# Fitting a minibinder to an ArsR family regulator

The surface this binder covers combines a helical patch with two strands and the loop that joins them into a hairpin. It belongs to an ArsR family transcriptional regulator from Pseudomonadota.

Target sequence: MLDRNTAAPSPSIETDQIVSIAKALAHPARIRIITFLLSKPGCIGGEIVDQVGLAQSTVSEHLRILKEAGLVTGTIDYPRICYSLDPSALAPIRDLIEAIAARPPEGEAPCCFTPEGCVPREPTR

Starting minibinder, 72 residues: GAKFEEEEGYKILEINSKDDTYTFKIDKDGFYQKEGKGYMYFPLTKEEFKIMVKYHIEENNLSEKLLELLIN

Predicted complex (target, then binder):
Amino acid sequence: MLDRNTAAPSPSIETDQIVSIAKALAHPARIRIITFLLSKPGCIGGEIVDQVGLAQSTVSEHLRILKEAGLVTGTIDYPRICYSLDPSALAPIRDLIEAIAARPPEGEAPCCFTPEGCVPREPTR
Amino acid sequence: GAKFEEEEGYKILEINSKDDTYTFKIDKDGFYQKEGKGYMYFPLTKEEFKIMVKYHIEENNLSEKLLELLIN
């Protein structure tokens, strides 16, 4: 959630959360894991390894990294474990991206400097 | 039946069921459950890992001491 009329988030905590998520996303294998989890409803277990095309120990380590960042969690479907995404972890980076994307287009009525003060420019878009 | 292995840095509990084998591992980095040929990171809490192991112990009429060996 953005604070104070779309002002930037508090720099200490939300910046750390944004950086942590960005680091977790910054690997092609982890993007492939996330994409696979998005594409398949239901219980996703060890078959994730075949879909990523990496050694099982490597996929397991990527899952641990994603879990530590809060992006991946799981459920127990006895006798199995299932991996799932926790999209709530994305809120800080989503809010930053949305704030960037919501910037007004260039050419919105900027003032021209004159001796009389700021005079609106004619639109040029 | 069951097999317990403890080595430097990890513990493994293998539970043999009717036609299946369920294997659990603990090391310094976390908890794991075997899937296919290798171990997959267990993405839940220690308490949830205990519940999963206990389920298999109970389903196979094994001693609760196996859980204590693995977890402690």

All structures and binding effects here are computed, so they are plausible estimates rather than measurements. Each step makes two substitutions in the parent, meaning the best design so far, and its outcome belongs to the pair. Substituted positions are always the binder's.

## The binder's sheet and the target's hairpin

Problem: Which way does affinity move with Y41K and E48I?

Solution: Sharply downward, by prediction. In the parent, Y41 on strand 5 hydrogen-bonds through its backbone to target S60 and Y83 and rests against target R64 and K67. E48, in the helix, only grazes target I76. The variant has no reliable bound structure. Lysine may be a poor fit because it replaces a ring with positive charge beside two basic residues.

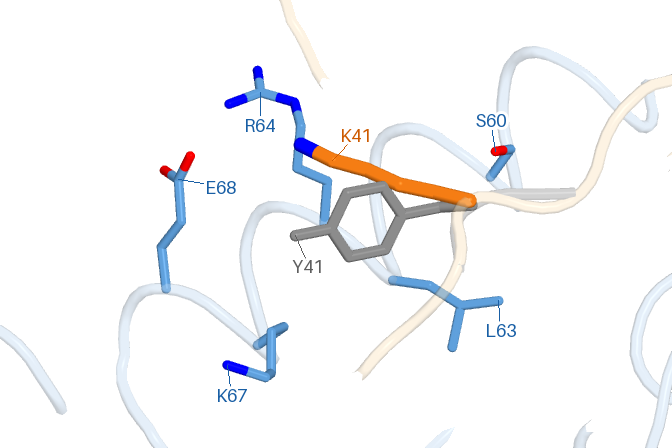
Y41K overlaid on the parent's pose, with the old side chain gray, the new one orange, and target residues including S60, R64 and K67 blue. Throughout, dashed lines are the polar contacts of just the one model drawn; a bond that most other predictions lack is treated as absent in the text.

Problem: How does the Y22L and E48R variant bind compared with the parent?

Solution: It is predicted to bind far more weakly. Y22, on strand 3, originally leans on target P79, while E48 lies at the fringe of the interface. The variant cannot be placed with confidence, leaving it unclear whether the lost ring or the reversed charge matters more.

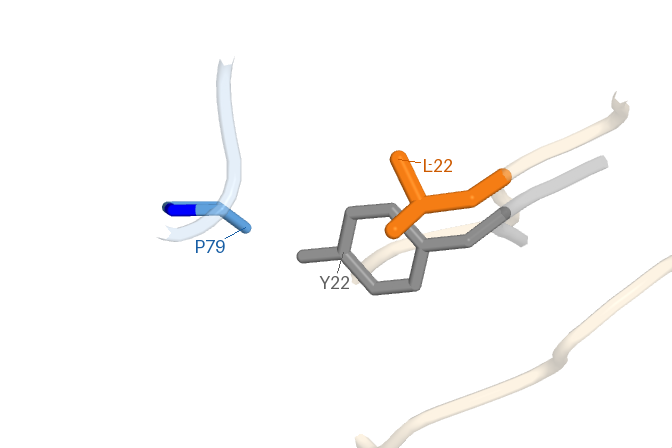
Y22L overlaid on the parent's pose, beside target P79.

Problem: Are D29A and L44F likely to harm binding?

Solution: Yes, severe harm is expected. Both sit in loops, where D29 brushes target R64 and L44 lies along the target strand at G74, T75 and I76. No dependable pose emerges. A phenyl ring may be too bulky for the space that leucine fills.

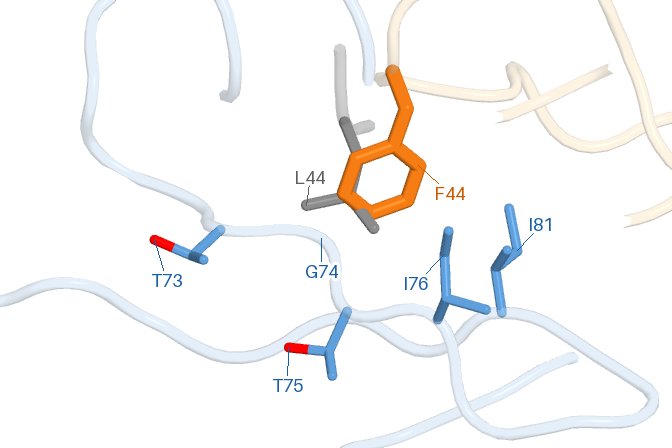
L44F beside target G74, T75, I76 and I81.

## The binder's helix and the loop before it

Problem: What is the binding verdict on E48D with Y55F?

Solution: Unfavorable, with much weaker predicted binding. In the parent's helix, Y55 covers target Y78 and P79 at the hairpin's tip. Removing its hydroxyl and shortening the peripheral E48 look like mild changes, yet the binder's placement becomes uncertain. The contacts do not explain so large an effect.

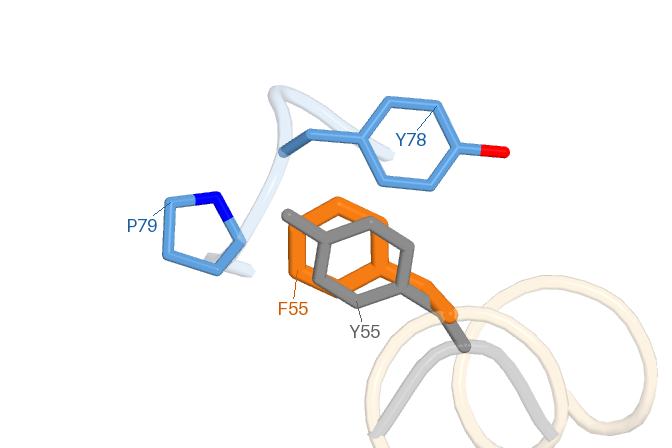
Y55F beside target Y78 and P79.

Problem: Would M52W and H56W make the binder better?

Solution: Probably not; the prediction is far worse. M52 nestles among target I76, Y78, P79 and R80, and H56 meets the same proline from one helical turn away. The variant yields no convincing complex, perhaps because two large indole rings crowd this face of the helix.

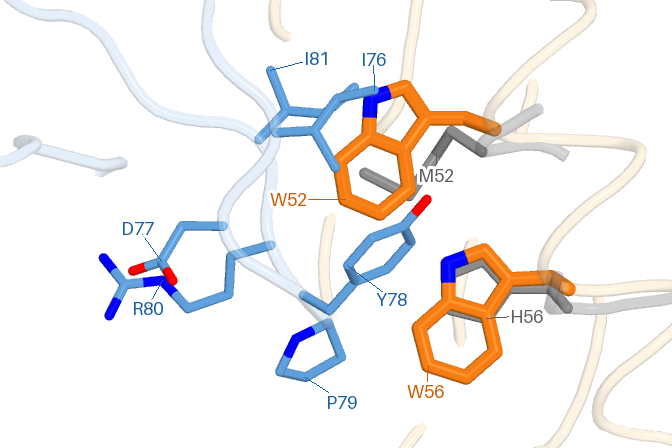
M52W and H56W beside target residues I76 through I81.

Problem: Where does affinity go with Y39A and P43E?

Solution: Predicted affinity falls steeply. Y39, on strand 5, only skims target Q56 and S60, but P43 sits against target T73, G74, I81 and Y83. No trustworthy pose remains. Glutamate plausibly loosens the loop and brings charge to a partly nonpolar patch, while losing the tyrosine could affect the binder's own sheet.

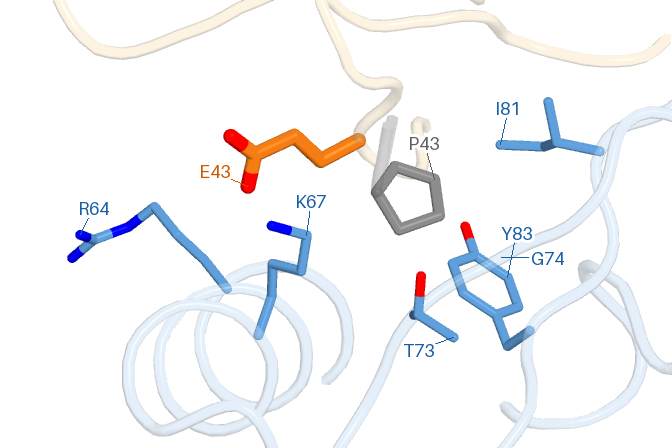
P43E overlaid on the parent's pose, near target T73, G74, I81 and Y83.

Problem: How does binding with F42D and M52R compare with the parent's?

Solution: It is computed to be much weaker. The loop residue F42 originally touches target I81, and M52 lies against the hairpin from target I76 to R80. The variant's position is unresolved. Both substitutions put charge where nonpolar side chains pack, which probably makes shedding water costly.

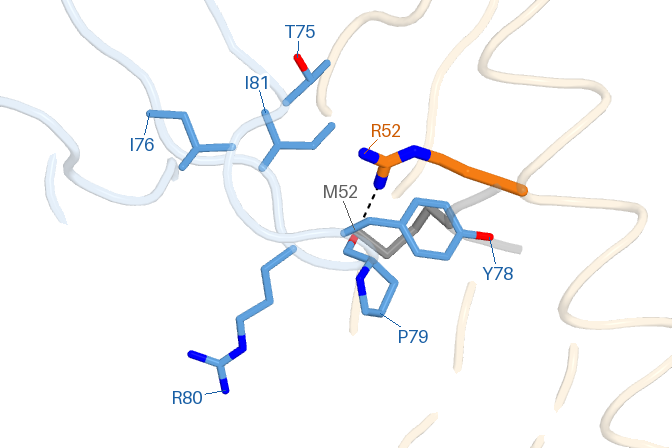
M52R beside target I76, Y78, P79, R80 and I81.

## Strands 4 and 5 and the hairpin contacts

Problem: Are Y32S and K37Q likely to hurt binding?

Solution: No, they are predicted to be about neutral, and the parent is kept. Position 32 trades a faint contact with target S60 for one with target R64, and position 37 loses its light touch on target Q56. The binder shifts, gaining a salt bridge from its D20 to target R80 and backbone hydrogen bonds from its D29 and F31 to target R64. Losses may offset these gains: binder E35, M40 and Y41 let go of target Q56, Y83 and R64, respectively.

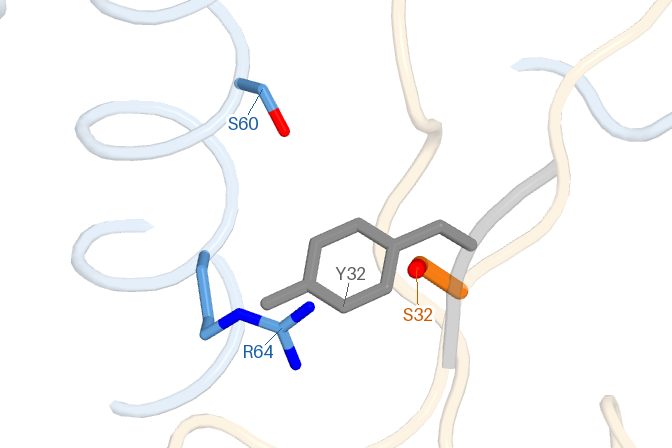
Y32S beside target S60 and R64.

Problem: What is the verdict on L44H with E48I?

Solution: Strongly unfavorable for predicted binding. L44 lines target G74 through I76 in the parent, with E48 just reaching that isoleucine. The variant finds no well-defined placement. A polar ring may suit this strand poorly, although E48I, shared with the first step, could also contribute.

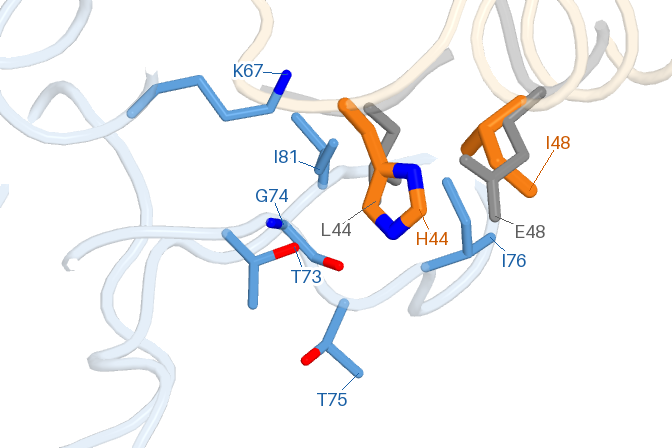
L44H and E48I near target G74, T75, I76 and I81.

Problem: Would Y41F and F42L improve the binder?

Solution: Probably, yes. Predicted binding strengthens, and this variant becomes the parent. F41 keeps the backbone hydrogen bonds to target S60 and Y83, and its packing extends from target R64 and K67 to S60 and L63. L42 still meets target I81. Without the hydroxyl, the ring may settle more closely against the target helix.

Nearby, binder P43 gains a hydrogen bond with target G74, backbone to backbone, and target S60 gains a backbone hydrogen bond from binder Y39 and packing from binder M40. Packing is lost between M40 and target Y83, and between binder M52 and target P79.

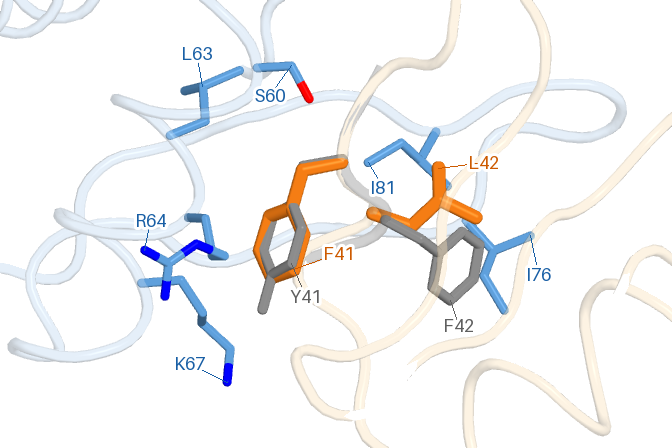
Y41F and F42L with target S60, L63, R64, K67 and I81.

Problem: In which direction do E35L and M40T move affinity?

Solution: Far downward, as modelled. In this parent, E35 on strand 4 makes a backbone hydrogen bond to target Q56 and a salt bridge with target R80. M40 reaches from strand 5 to target V49, Q56 and S60. The variant has no credible pose. Leucine cannot form the salt bridge, and threonine probably lacks methionine's reach.

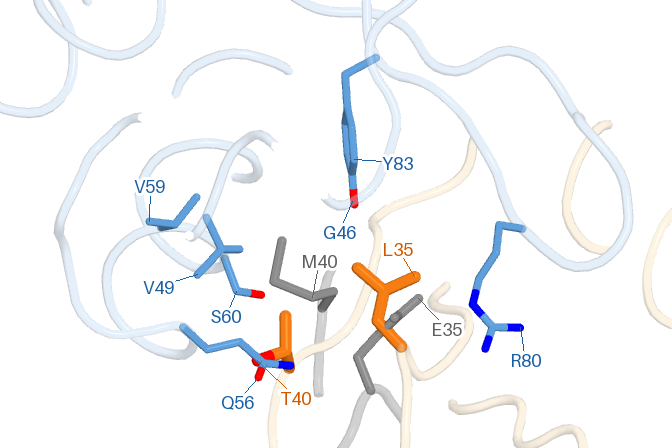
M40T and E35L overlaid on the parent's pose, near target V49, Q56, S60 and R80.

Problem: How does the Y22A and M52L variant bind relative to the parent?

Solution: It is predicted to bind much more tightly and becomes the parent, keeping F41 and L42. Y22 by now only grazes target P79, and A22 makes no lasting target contact. L52 retains methionine's contacts with target I76 and I81 but drops target R80, while binder P43 stops packing against target G74. Leucine, less flexible than methionine, may fit the two isoleucines well, but the contacts alone do not account for so large a gain.

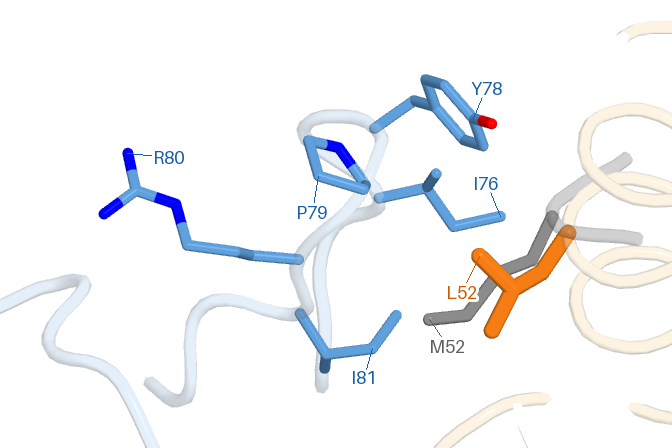
M52L beside target I76, R80 and I81.

## Around target Q56, Y78 and I81

Problem: Are E35K and Y55Q likely to be harmful?

Solution: Yes, weaker binding is expected. K35 preserves the backbone hydrogen bond to target Q56, but binder G38 loses its own. Y55 spans target I76 and Y78, whereas Q55 reaches only Y78. Binder P43 regains packing against target G74, apparently too little to make up for the lost ring and hydrogen bond.

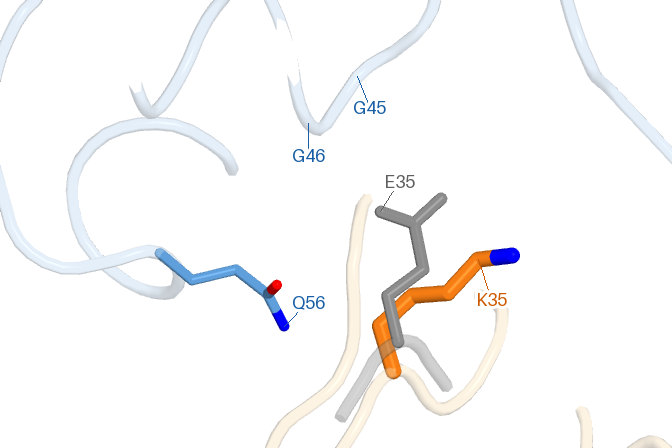
E35K beside target G45, G46 and Q56.

Problem: What is the binding verdict on L44I with E59R?

Solution: Unfavorable, with a large predicted loss. L44 touches target G74, I76 and I81, but I44 keeps only I81. In the helix, R59 gives up the contact E59 makes with target Y78. The binder shifts, gaining contacts with target P79 and R80 while losing packing on target R64 and backbone hydrogen bonds to target Q56. Isoleucine is as nonpolar as leucine, so shape may matter at position 44.

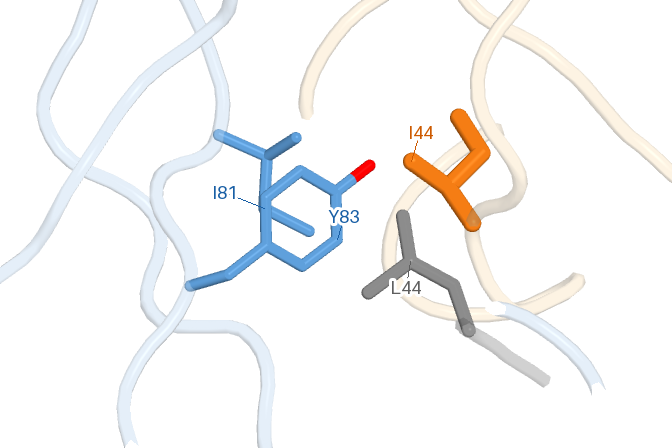
L44I with the parent overlaid on the new pose, beside target I81 and Y83.

Problem: Would E35Q and L42I make a better binder?

Solution: Probably not; modelled binding is weaker. Q35 keeps the backbone hydrogen bond to target Q56, and I42 still rests on target I81, though binder M40 loses touch with target G45. The missing charge or altered branching could matter, but such similar contacts offer little explanation.

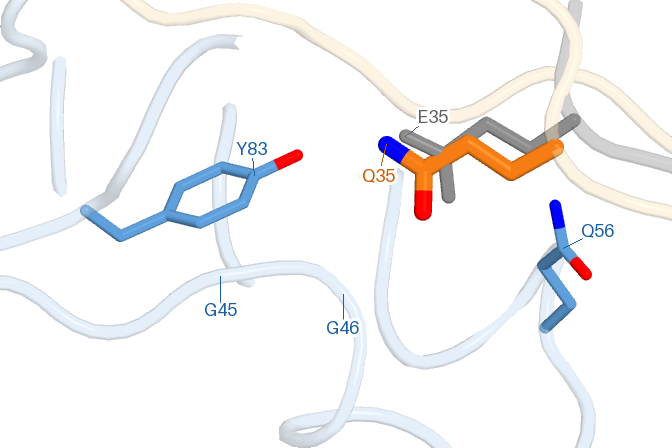
E35Q near target G45, G46, Q56 and Y83.

Problem: Which way do Y39N and L42R take affinity?

Solution: A long way down, in the prediction. The parent's Y39 makes only glancing contact with target Q56 and S60, while L42 covers target I81. No reliable complex appears. As with aspartate earlier, a charge at position 42 probably makes a poor partner for that isoleucine.

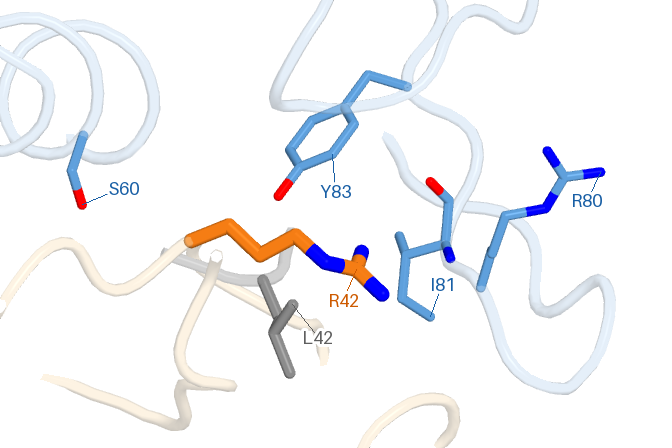
L42R overlaid on the parent's pose, near target R80, I81 and Y83.

Problem: How does the Y39F and L44K variant compare with the parent?

Solution: It is expected to bind far more weakly. Y39, marginal beside target Q56 and S60, loses just a hydroxyl, while lysine brings charge to where L44 meets target G74, I76 and I81. The lysine seems the likelier cause, though the variant gives no firm pose to inspect.

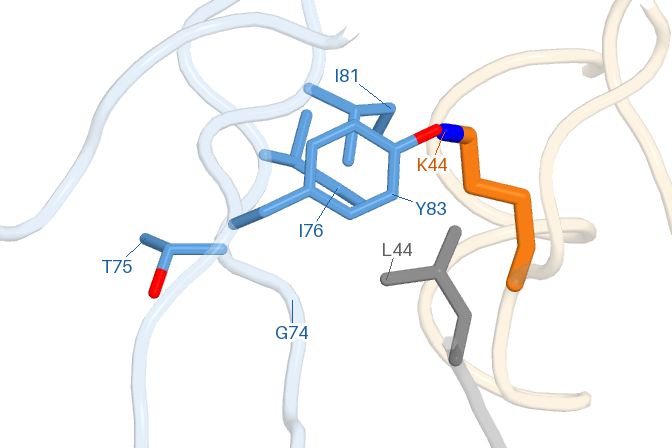
L44K overlaid on the parent's pose, near target G74, I76 and I81.

Problem: Are L42K and E48H likely to damage binding?

Solution: Yes, the computed loss is large. L42 lies against target I81 in the parent, and E48 skirts target G74 and I76. The variant cannot be positioned reliably. Charge at position 42 is again a plausible cause, but every pair that alters E48 also fares badly.

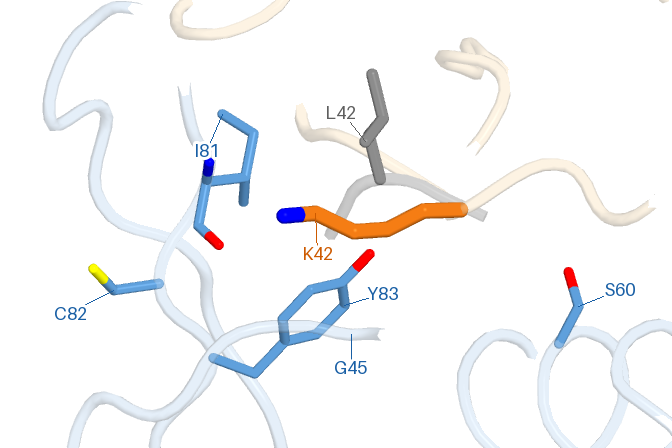
L42K overlaid on the parent's pose, near target S60, I81 and Y83.

## The whole interface

The best design carries Y22A, Y41F, F42L and M52L. It has a confidently modelled interface and is predicted to bind far better than the start.

Final sequence: GAKFEEEEGYKILEINSKDDTATFKIDKDGFYQKEGKGYMFLPLTKEEFKILVKYHIEENNLSEKLLELLIN

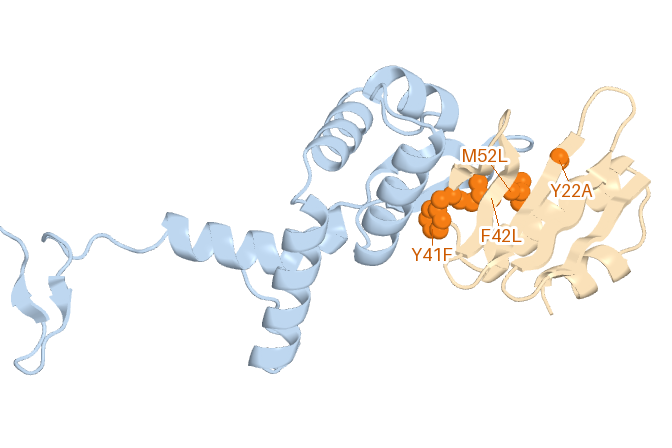
The final complex, with the target pale blue, the binder pale orange, and the side chains from Y22A, Y41F, F42L and M52L as orange spheres.

Against the target's helical patch, the predictions favor backbone hydrogen bonds from binder E35 and G38 to target Q56, and from binder F41 to target S60 and the nearby strand residue Y83. They pair these with a long nonpolar side chain at binder position 40 and a phenyl ring at 41, lying against target L63, R64 and K67.

Along the hairpin, they favor proline at binder position 43 and leucines at 42, 44 and 52, gathered around target I76 and I81. Binder Y55 extends this cover to target Y78, while position 22 can be as small as alanine.

Because the substitutions come in pairs, advice on any one position is an inference. The predictions favor keeping binder E35, Y39 and E48, although the last two hardly touch the target. They argue against charge at positions 41 through 44 and 52, rings at 44 and 52, and isoleucine in place of leucine at 42 or 44.